User: The target is the bacterial Activator of Hsp90 ATPase homologue 1/2-like C-terminal domain-containing protein.

Target sequence: MIEPIRLQFEVACPVDRAFEVWTDRIATWWPKDHTVSAEDGRVVVLEGRPGGRIFERRTNGLEHDWGVVTIWDPPNRLGYTWHLNRSPTDATDVEVRFVPAGSAGTRVEIEHRGWDRLGAGGEDWRDRNYGGWSTLLPHYVAAASNSG

Starting minibinder: MEEEIKKIEEQIRHLLGDDEEEFKKMIEFLKKISDSADYKELKKLMKKEFPQQAGMFSIQAAEEYMDLLRKKRQ

Predicted structure:
């Protein structure tokens, strides 16, 4: 069994905002190159409901699904599948928890699992996704801490 | 092995919006560089040759395809 990716960090905002920045405001911070196309003008969308899609829409209207929301418990828990480079049957699972930290901050806890479903290459894909989180998350932290 | 290669080819076709001309160009390109390009070179070449498909998610799919082609030759 391949161990999940487990990450945690703090952001300088209340849990409601930390959740909102990750979900309703995903397009404001998601890096251009963490996409299929990396094109200017693409839109990133997370539909805030169980079964909602997470996807990018290109300027020509083509959409690329990234995953599907599986847990919608604002402002404390978000879960979704992640299958972007795989068939939906090979999807991994992400859970994000938003926990109060002190009087004005939030601890964000991430668990990304399901690497065994990917067969013999699962450890390589876990390592690549760990690297992807490392380059993605600074953008989220900046947005959540400064709205900017 | 052949089944895995076909699956990733289908994923690449979908990532290109089912554009058969772009798909054929991408597959020919990846086969051509599969023995010589590492990840850094693949990323550089993808940005040059396929600028509309140079996002990380496309490059990861291309890398997986190349890895499978290399394994097939062994």

Reply: Every structure and binding effect discussed here is predicted by computation, not measured.

User: The first step is p.Met56Ile. Binder Met56 rests against target His34 and makes backbone hydrogen bonds with Asp33 and Thr35. What happens?

Reply: Predicted binding is about unchanged, so the starting design remains the template that mutations build on. Isoleucine keeps these contacts and also packs against target Asp33, though some packing on target Trp125 and Arg128 disappears.

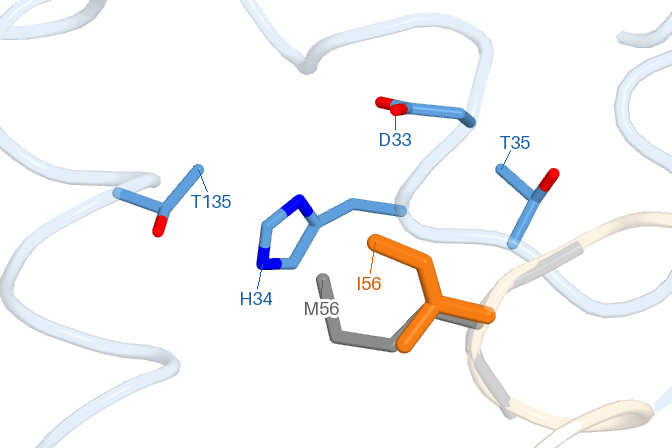
Binder p.Met56Ile, with the old side chain gray, the new one orange, and target Asp33, His34 and Thr35 blue. Throughout, dashed lines are the polar contacts of just the one model drawn; the text counts only contacts that most of the models share.

User: What about p.Gly55Asp? This loop glycine makes a backbone hydrogen bond with target Val36.

Reply: It is predicted to bind worse and is dropped. The variant cannot be placed reliably, so the cause is uncertain; there may be little room for a side chain.

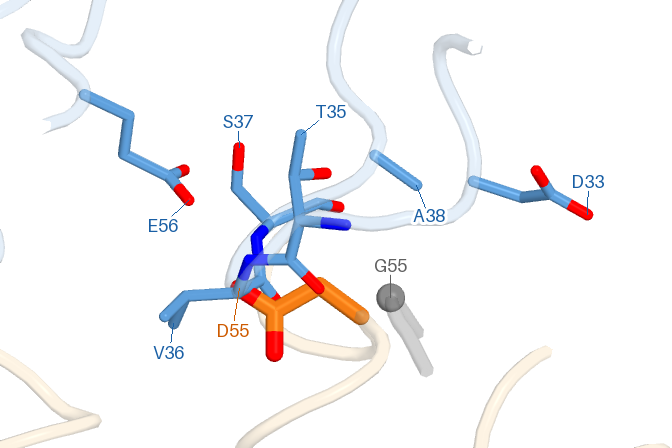
Binder p.Gly55Asp, overlaid on the earlier pose, near target Val36 and Ser37.

User: And p.His14Tyr/p.Ala54Thr? Binder His14 grazes target His64, while binder Ala54 brushes target Val36, Ser37 and Ala38.

Reply: The pair is a predicted gain and becomes the template. Tyrosine lightly contacts target Glu63, His64 and Asp65, and threonine keeps alanine's neighbors. Binder Gln53 gains a hydrogen bond to target Arg58, while binder Glu64 loses its salt bridge to target Arg86 and nears Asp124. Neither mutation can be credited alone.

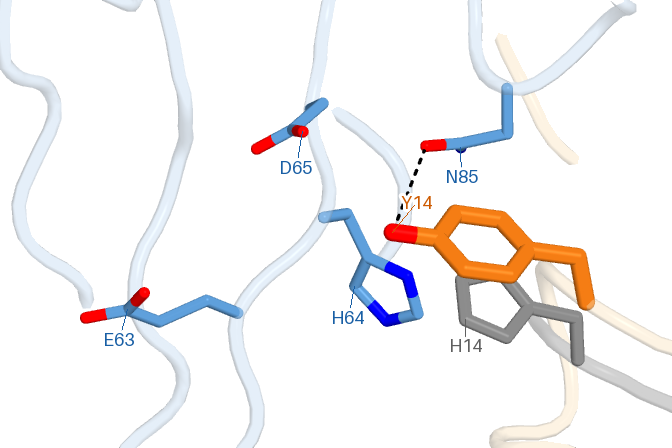
Binder p.His14Tyr beside target Glu63, His64 and Asp65.

User: What does p.Gln52Tyr do? The glutamine's backbone hydrogen-bonds to target Arg58.

Reply: It scores level with the template, which stays. Tyrosine only skims target Ser37 and Arg58, and binder positions 52 and 53 both lose their bonds to that arginine, suggesting these are dispensable.

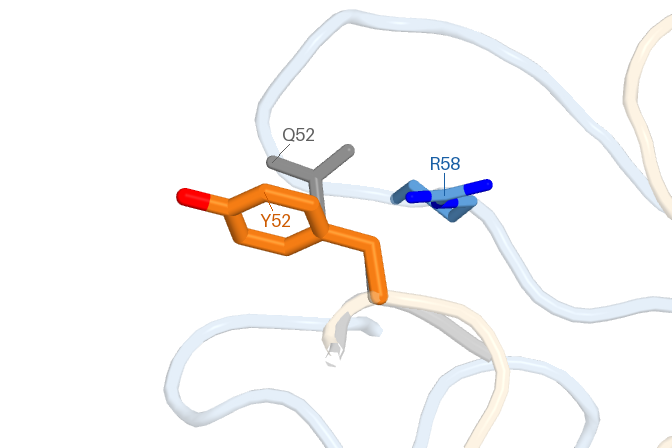
Binder p.Gln52Tyr beside target Arg58.

User: How about p.Gly55Ser, at the glycine bonded to target Val36?

Reply: The predicted loss is large, and glycine stays. Again no reliable pose emerges. Since even small, neutral serine fails, the loop probably needs glycine's compactness or backbone freedom.

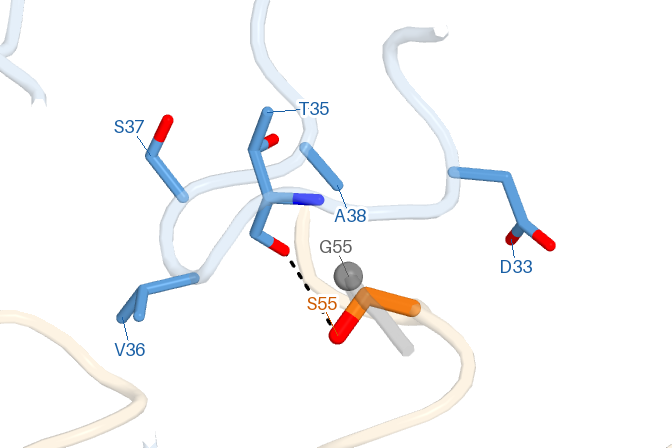
Binder p.Gly55Ser near target Thr35, Val36 and Ser37.

User: Next is p.Gln60Leu/p.Lys71Asn, in helix 4. The glutamine lies against target Trp125 and Arg128; the lysine just reaches target Asp124.

Reply: This is computed to be unfavorable and is set aside. Leucine keeps the packing, while asparagine has no steady contact. Losing either a polar group near target Arg128 or a positive charge near Asp124 could be responsible.

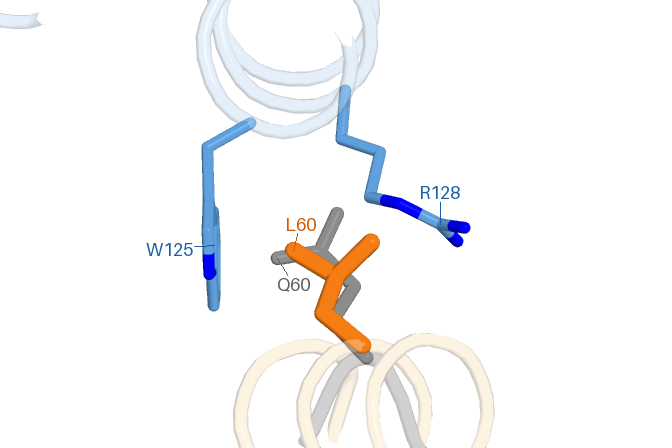
Binder p.Gln60Leu beside target Trp125 and Arg128.

User: And p.Glu64Arg? The glutamate contacts target Trp125, forms a salt bridge with Arg128 and sits near Asp124.

Reply: It scores above the template and replaces it. Arginine stays against target Trp125 and forms a salt bridge with Asp124. Turning repulsion into attraction likely outweighs the bridge given up.

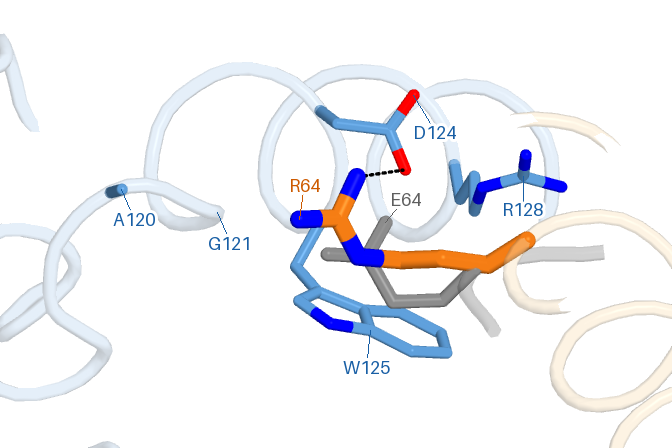
Binder p.Glu64Arg among target Asp124, Trp125 and Arg128.

User: What about p.Glu63Asp? Binder Glu63 has a salt bridge with target Arg128.

Reply: It is predicted to bind better and is carried forward. The bridge persists, and binder Gln60 adds a hydrogen bond to the same arginine. The shorter acid may hold it where both partners can reach.

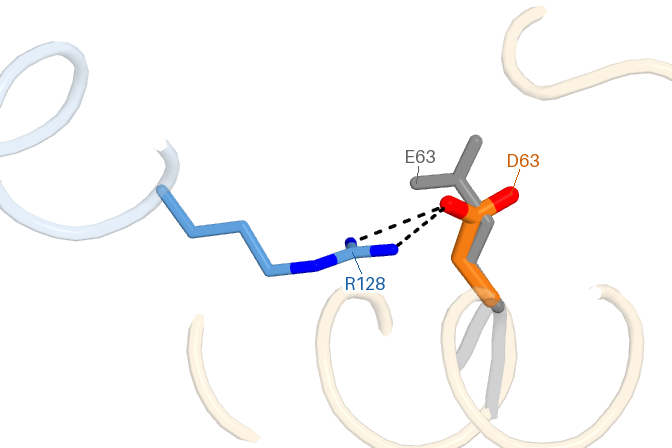
Binder p.Glu63Asp beside target Arg128.

User: How does p.Leu15Met/p.Arg64Glu fare? The leucine touches target Val36, and the arginine engages target Asp124 and Trp125.

Reply: It scores below the template and is discarded. Methionine still touches target Val36, while glutamate regains the Arg128 bridge but again faces Asp124. Undoing the favorable charge swap is a likely cause, though methionine's share is unknown.

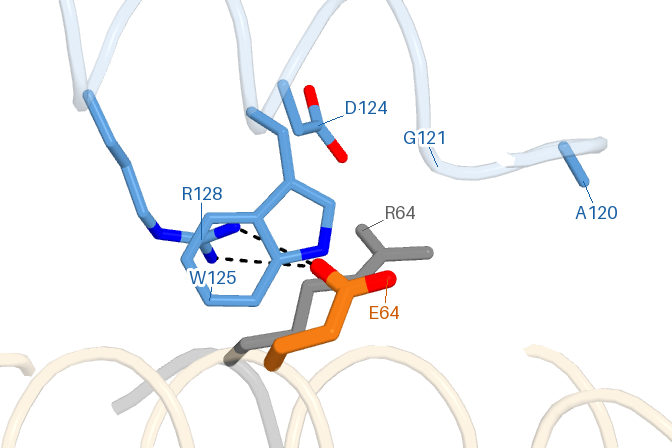
Binder p.Arg64Glu among target Asp124, Trp125 and Arg128.

User: What of p.Met56Ile on the present template? The methionine still contacts target Asp33, His34 and Thr35.

Reply: The prediction is neutral again, and methionine stays. Isoleucine preserves both backbone bonds and the packing against target His34, which probably explains the tie.

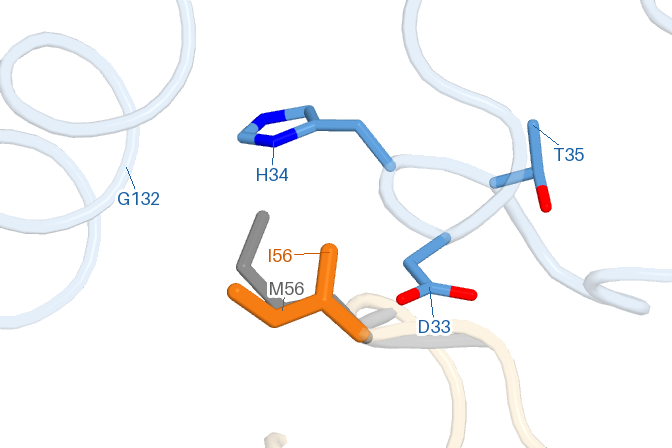
Binder p.Met56Ile near target Asp33, His34, Thr35 and Gly132.

User: And p.Asp18Gln? This loop aspartate forms a salt bridge with target Arg86.

Reply: That step is a predicted loss and is not kept. Glutamine finds no lasting partner, suggesting that the negative charge matters.

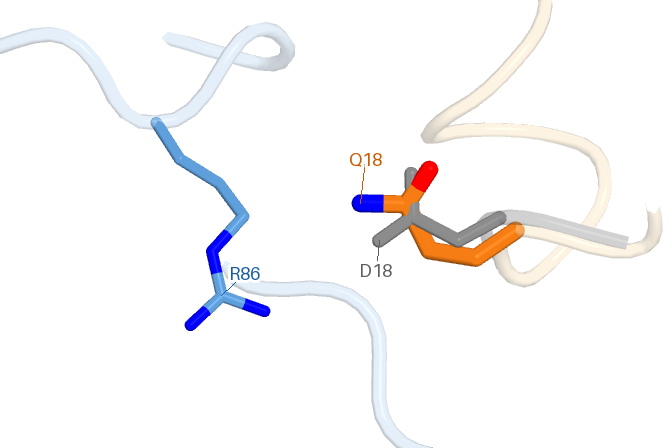
Binder p.Asp18Gln beside target Arg86.

User: What does p.Leu15Phe do, where the helix 1 leucine meets target Val36?

Reply: It is computed to be favorable and joins the template. Phenylalanine spans target Val36 and Leu84, and its backbone hydrogen-bonds to His64. Binder Tyr14 shifts from target Leu84 toward His64 and Asp65. The larger ring probably covers this hydrophobic patch more fully.

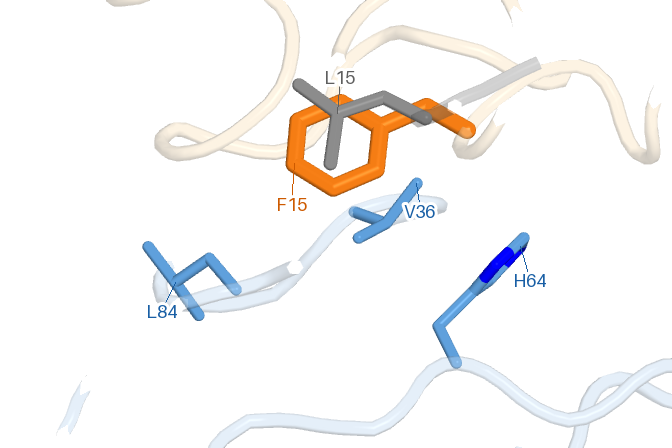
Binder p.Leu15Phe among target Val36, His64 and Leu84.

User: Next is p.Tyr14Ser/p.Asp63Glu. The tyrosine lies against target His64, Asn85 and Arg86 and bonds to the Asp65 backbone; the aspartate pairs with target Arg128.

Reply: The variant is predicted to bind far worse, so the template stands. Serine reaches only target Asn85, and binder Asp18 loses its salt bridge. Glutamate still pairs with target Arg128, but binder Gln60 lets go of it. Both mutations may contribute.

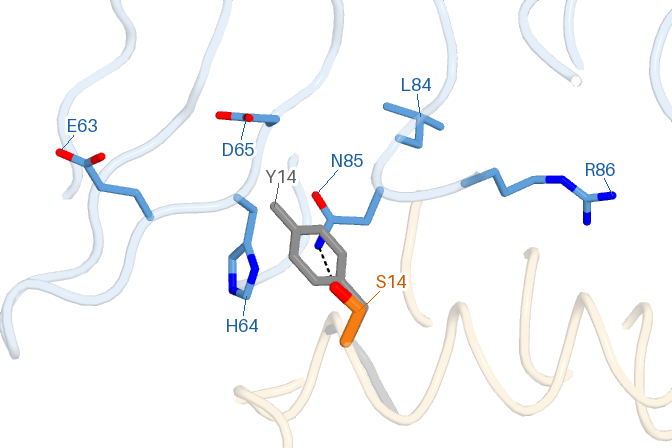
Binder p.Tyr14Ser near target His64, Asp65, Asn85 and Arg86.

User: How about p.Asp63Thr, at that salt bridge with target Arg128?

Reply: It scores below the template, so aspartate stays. Threonine offers only a hydrogen bond, and binder Gln60 again loses the arginine. Binder Asp67 picks up the bridge, apparently without compensating.

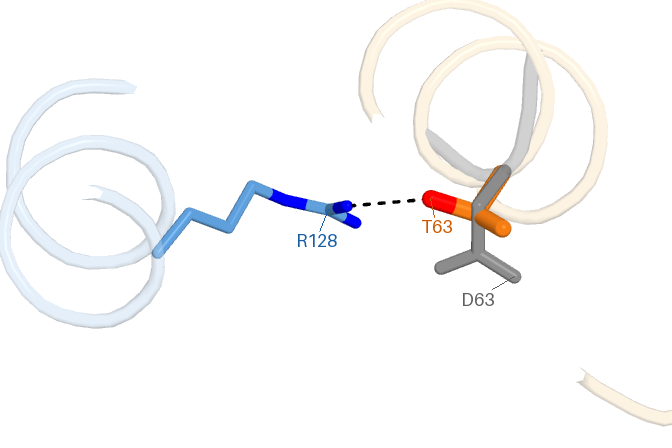
Binder p.Asp63Thr beside target Arg128.

User: And p.Asp18Glu, at the salt bridge with target Arg86?

Reply: Predicted binding holds steady, and the template is unchanged. Glutamate keeps the bridge that glutamine loses, so charge seems to matter more than length here.

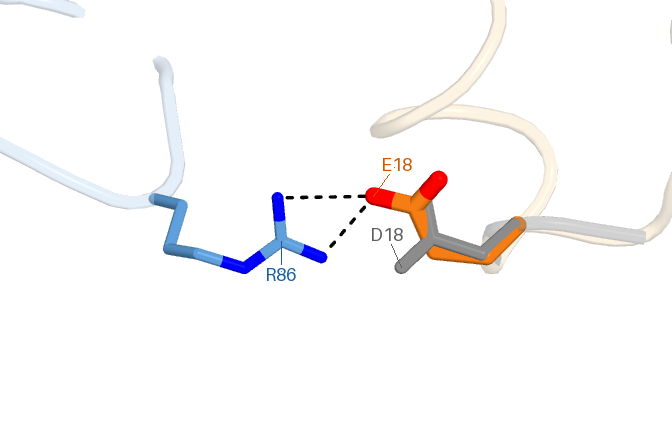
Binder p.Asp18Glu beside target Arg86.

User: What about p.Met56Ala? Besides its backbone bonds, the methionine now touches target His34 and Gly132.

Reply: It scores about the same and is not adopted. Alanine loses the packing but keeps the bonds to target Asp33 and Thr35, implying that this position works mainly through its backbone.

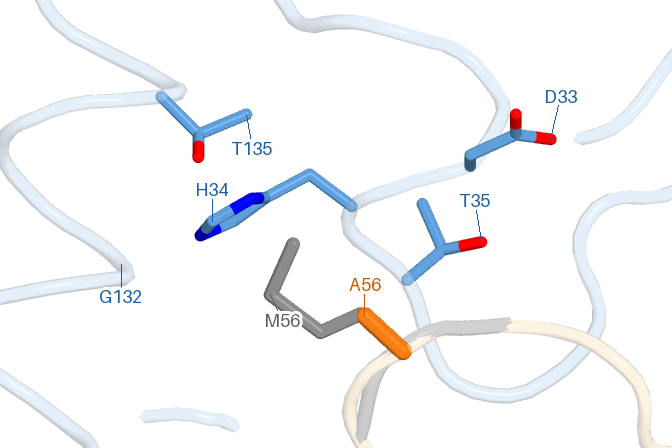
Binder p.Met56Ala near target Asp33, His34, Thr35 and Gly132.

User: How does p.Lys7Gln fare? This helix 1 lysine forms a salt bridge with target Asp90.

Reply: It is computed to be unfavorable, and lysine stays. Glutamine makes no stable contact, and binder Gln11 trades its bond to target Leu84 for one to Asn85. The missing charge pair is the likeliest cause.

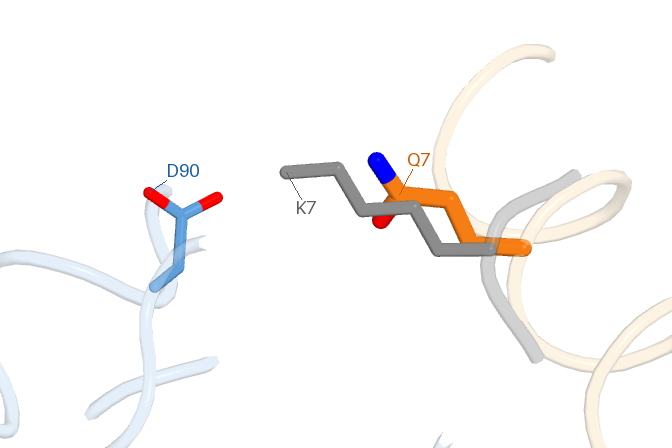
Binder p.Lys7Gln beside target Asp90.

User: And p.Tyr14Lys, where the tyrosine contacts target His64, Asp65, Asn85 and Arg86?

Reply: A predicted loss leaves tyrosine in place. Lysine touches only target Asn85, and binder Asp18 separates from target Arg86, as in the serine variant. The ring probably helps organize this patch.

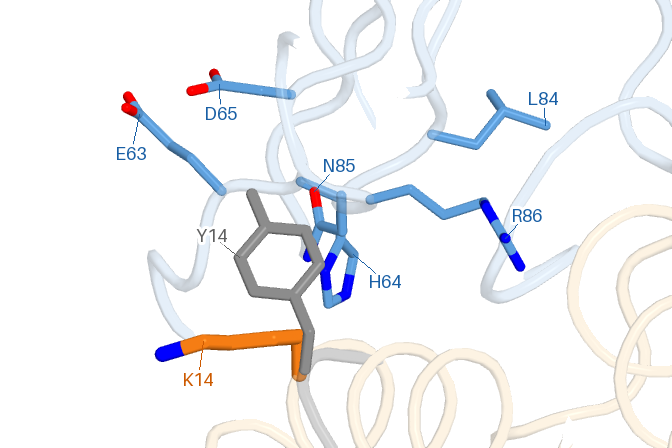
Binder p.Tyr14Lys near target His64, Asp65, Asn85 and Arg86.

User: What does p.Phe57Trp do? The phenylalanine nestles among target His34, Thr35, Val36, Trp66, Trp82 and Leu84, with a backbone bond to Thr35.

Reply: It scores far below the template and is rejected. Tryptophan keeps the same partners, while binder Gln60 loses target Arg128. The contacts do not fully explain so large a loss; the bulkier ring may displace helix 4.

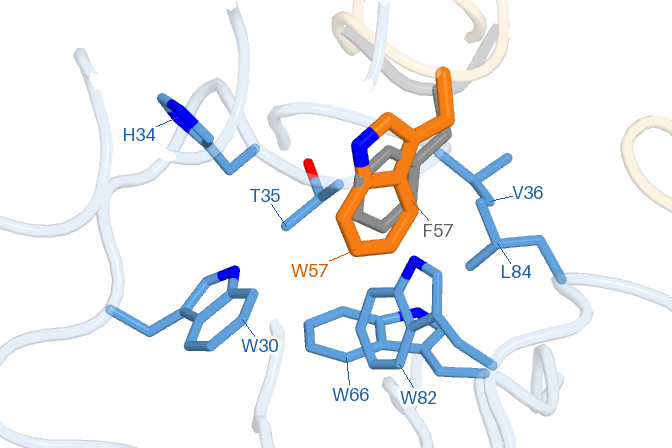
Binder p.Phe57Trp among target Val36, Trp66, Trp82 and Leu84.

User: Which design comes out best?

Reply: The template carrying p.His14Tyr/p.Leu15Phe/p.Ala54Thr/p.Glu63Asp/p.Glu64Arg is predicted to bind far better than the start, with a confidently modelled interface.

Its sequence: MEEEIKKIEEQIRYFLGDDEEEFKKMIEFLKKISDSADYKELKKLMKKEFPQQTGMFSIQAADRYMDLLRKKRQ

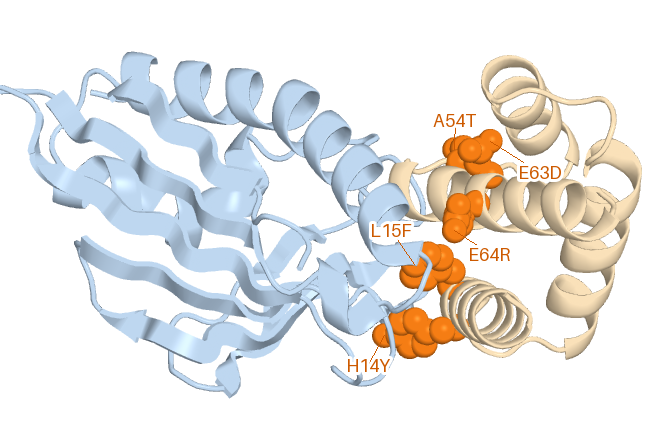
The final complex, with the target pale blue, the binder pale orange and the mutated side chains as orange spheres.

User: What does this target want from a binder?

Reply: The predictions favor Phe57 in the pocket lined by target Trp66, Trp82 and Leu84, with binder positions 55 to 57 making backbone bonds to target Asp33, Thr35 and Val36. They favor glycine at binder position 55, while 56 accepts methionine, isoleucine or alanine. On helix 1, they favor aromatic Tyr14 and Phe15.

Around this core, they favor complementary charges: binder Lys7 for target Asp90, either acid at binder position 18 for target Arg86, binder Arg64 for target Asp124, and the short binder Asp63, supported by Gln60, for target Arg128. They argue against a side chain at binder position 55, tryptophan at 57, removing the ring at 14, an acid at 64, and neutralizing positions 7, 18 or 63.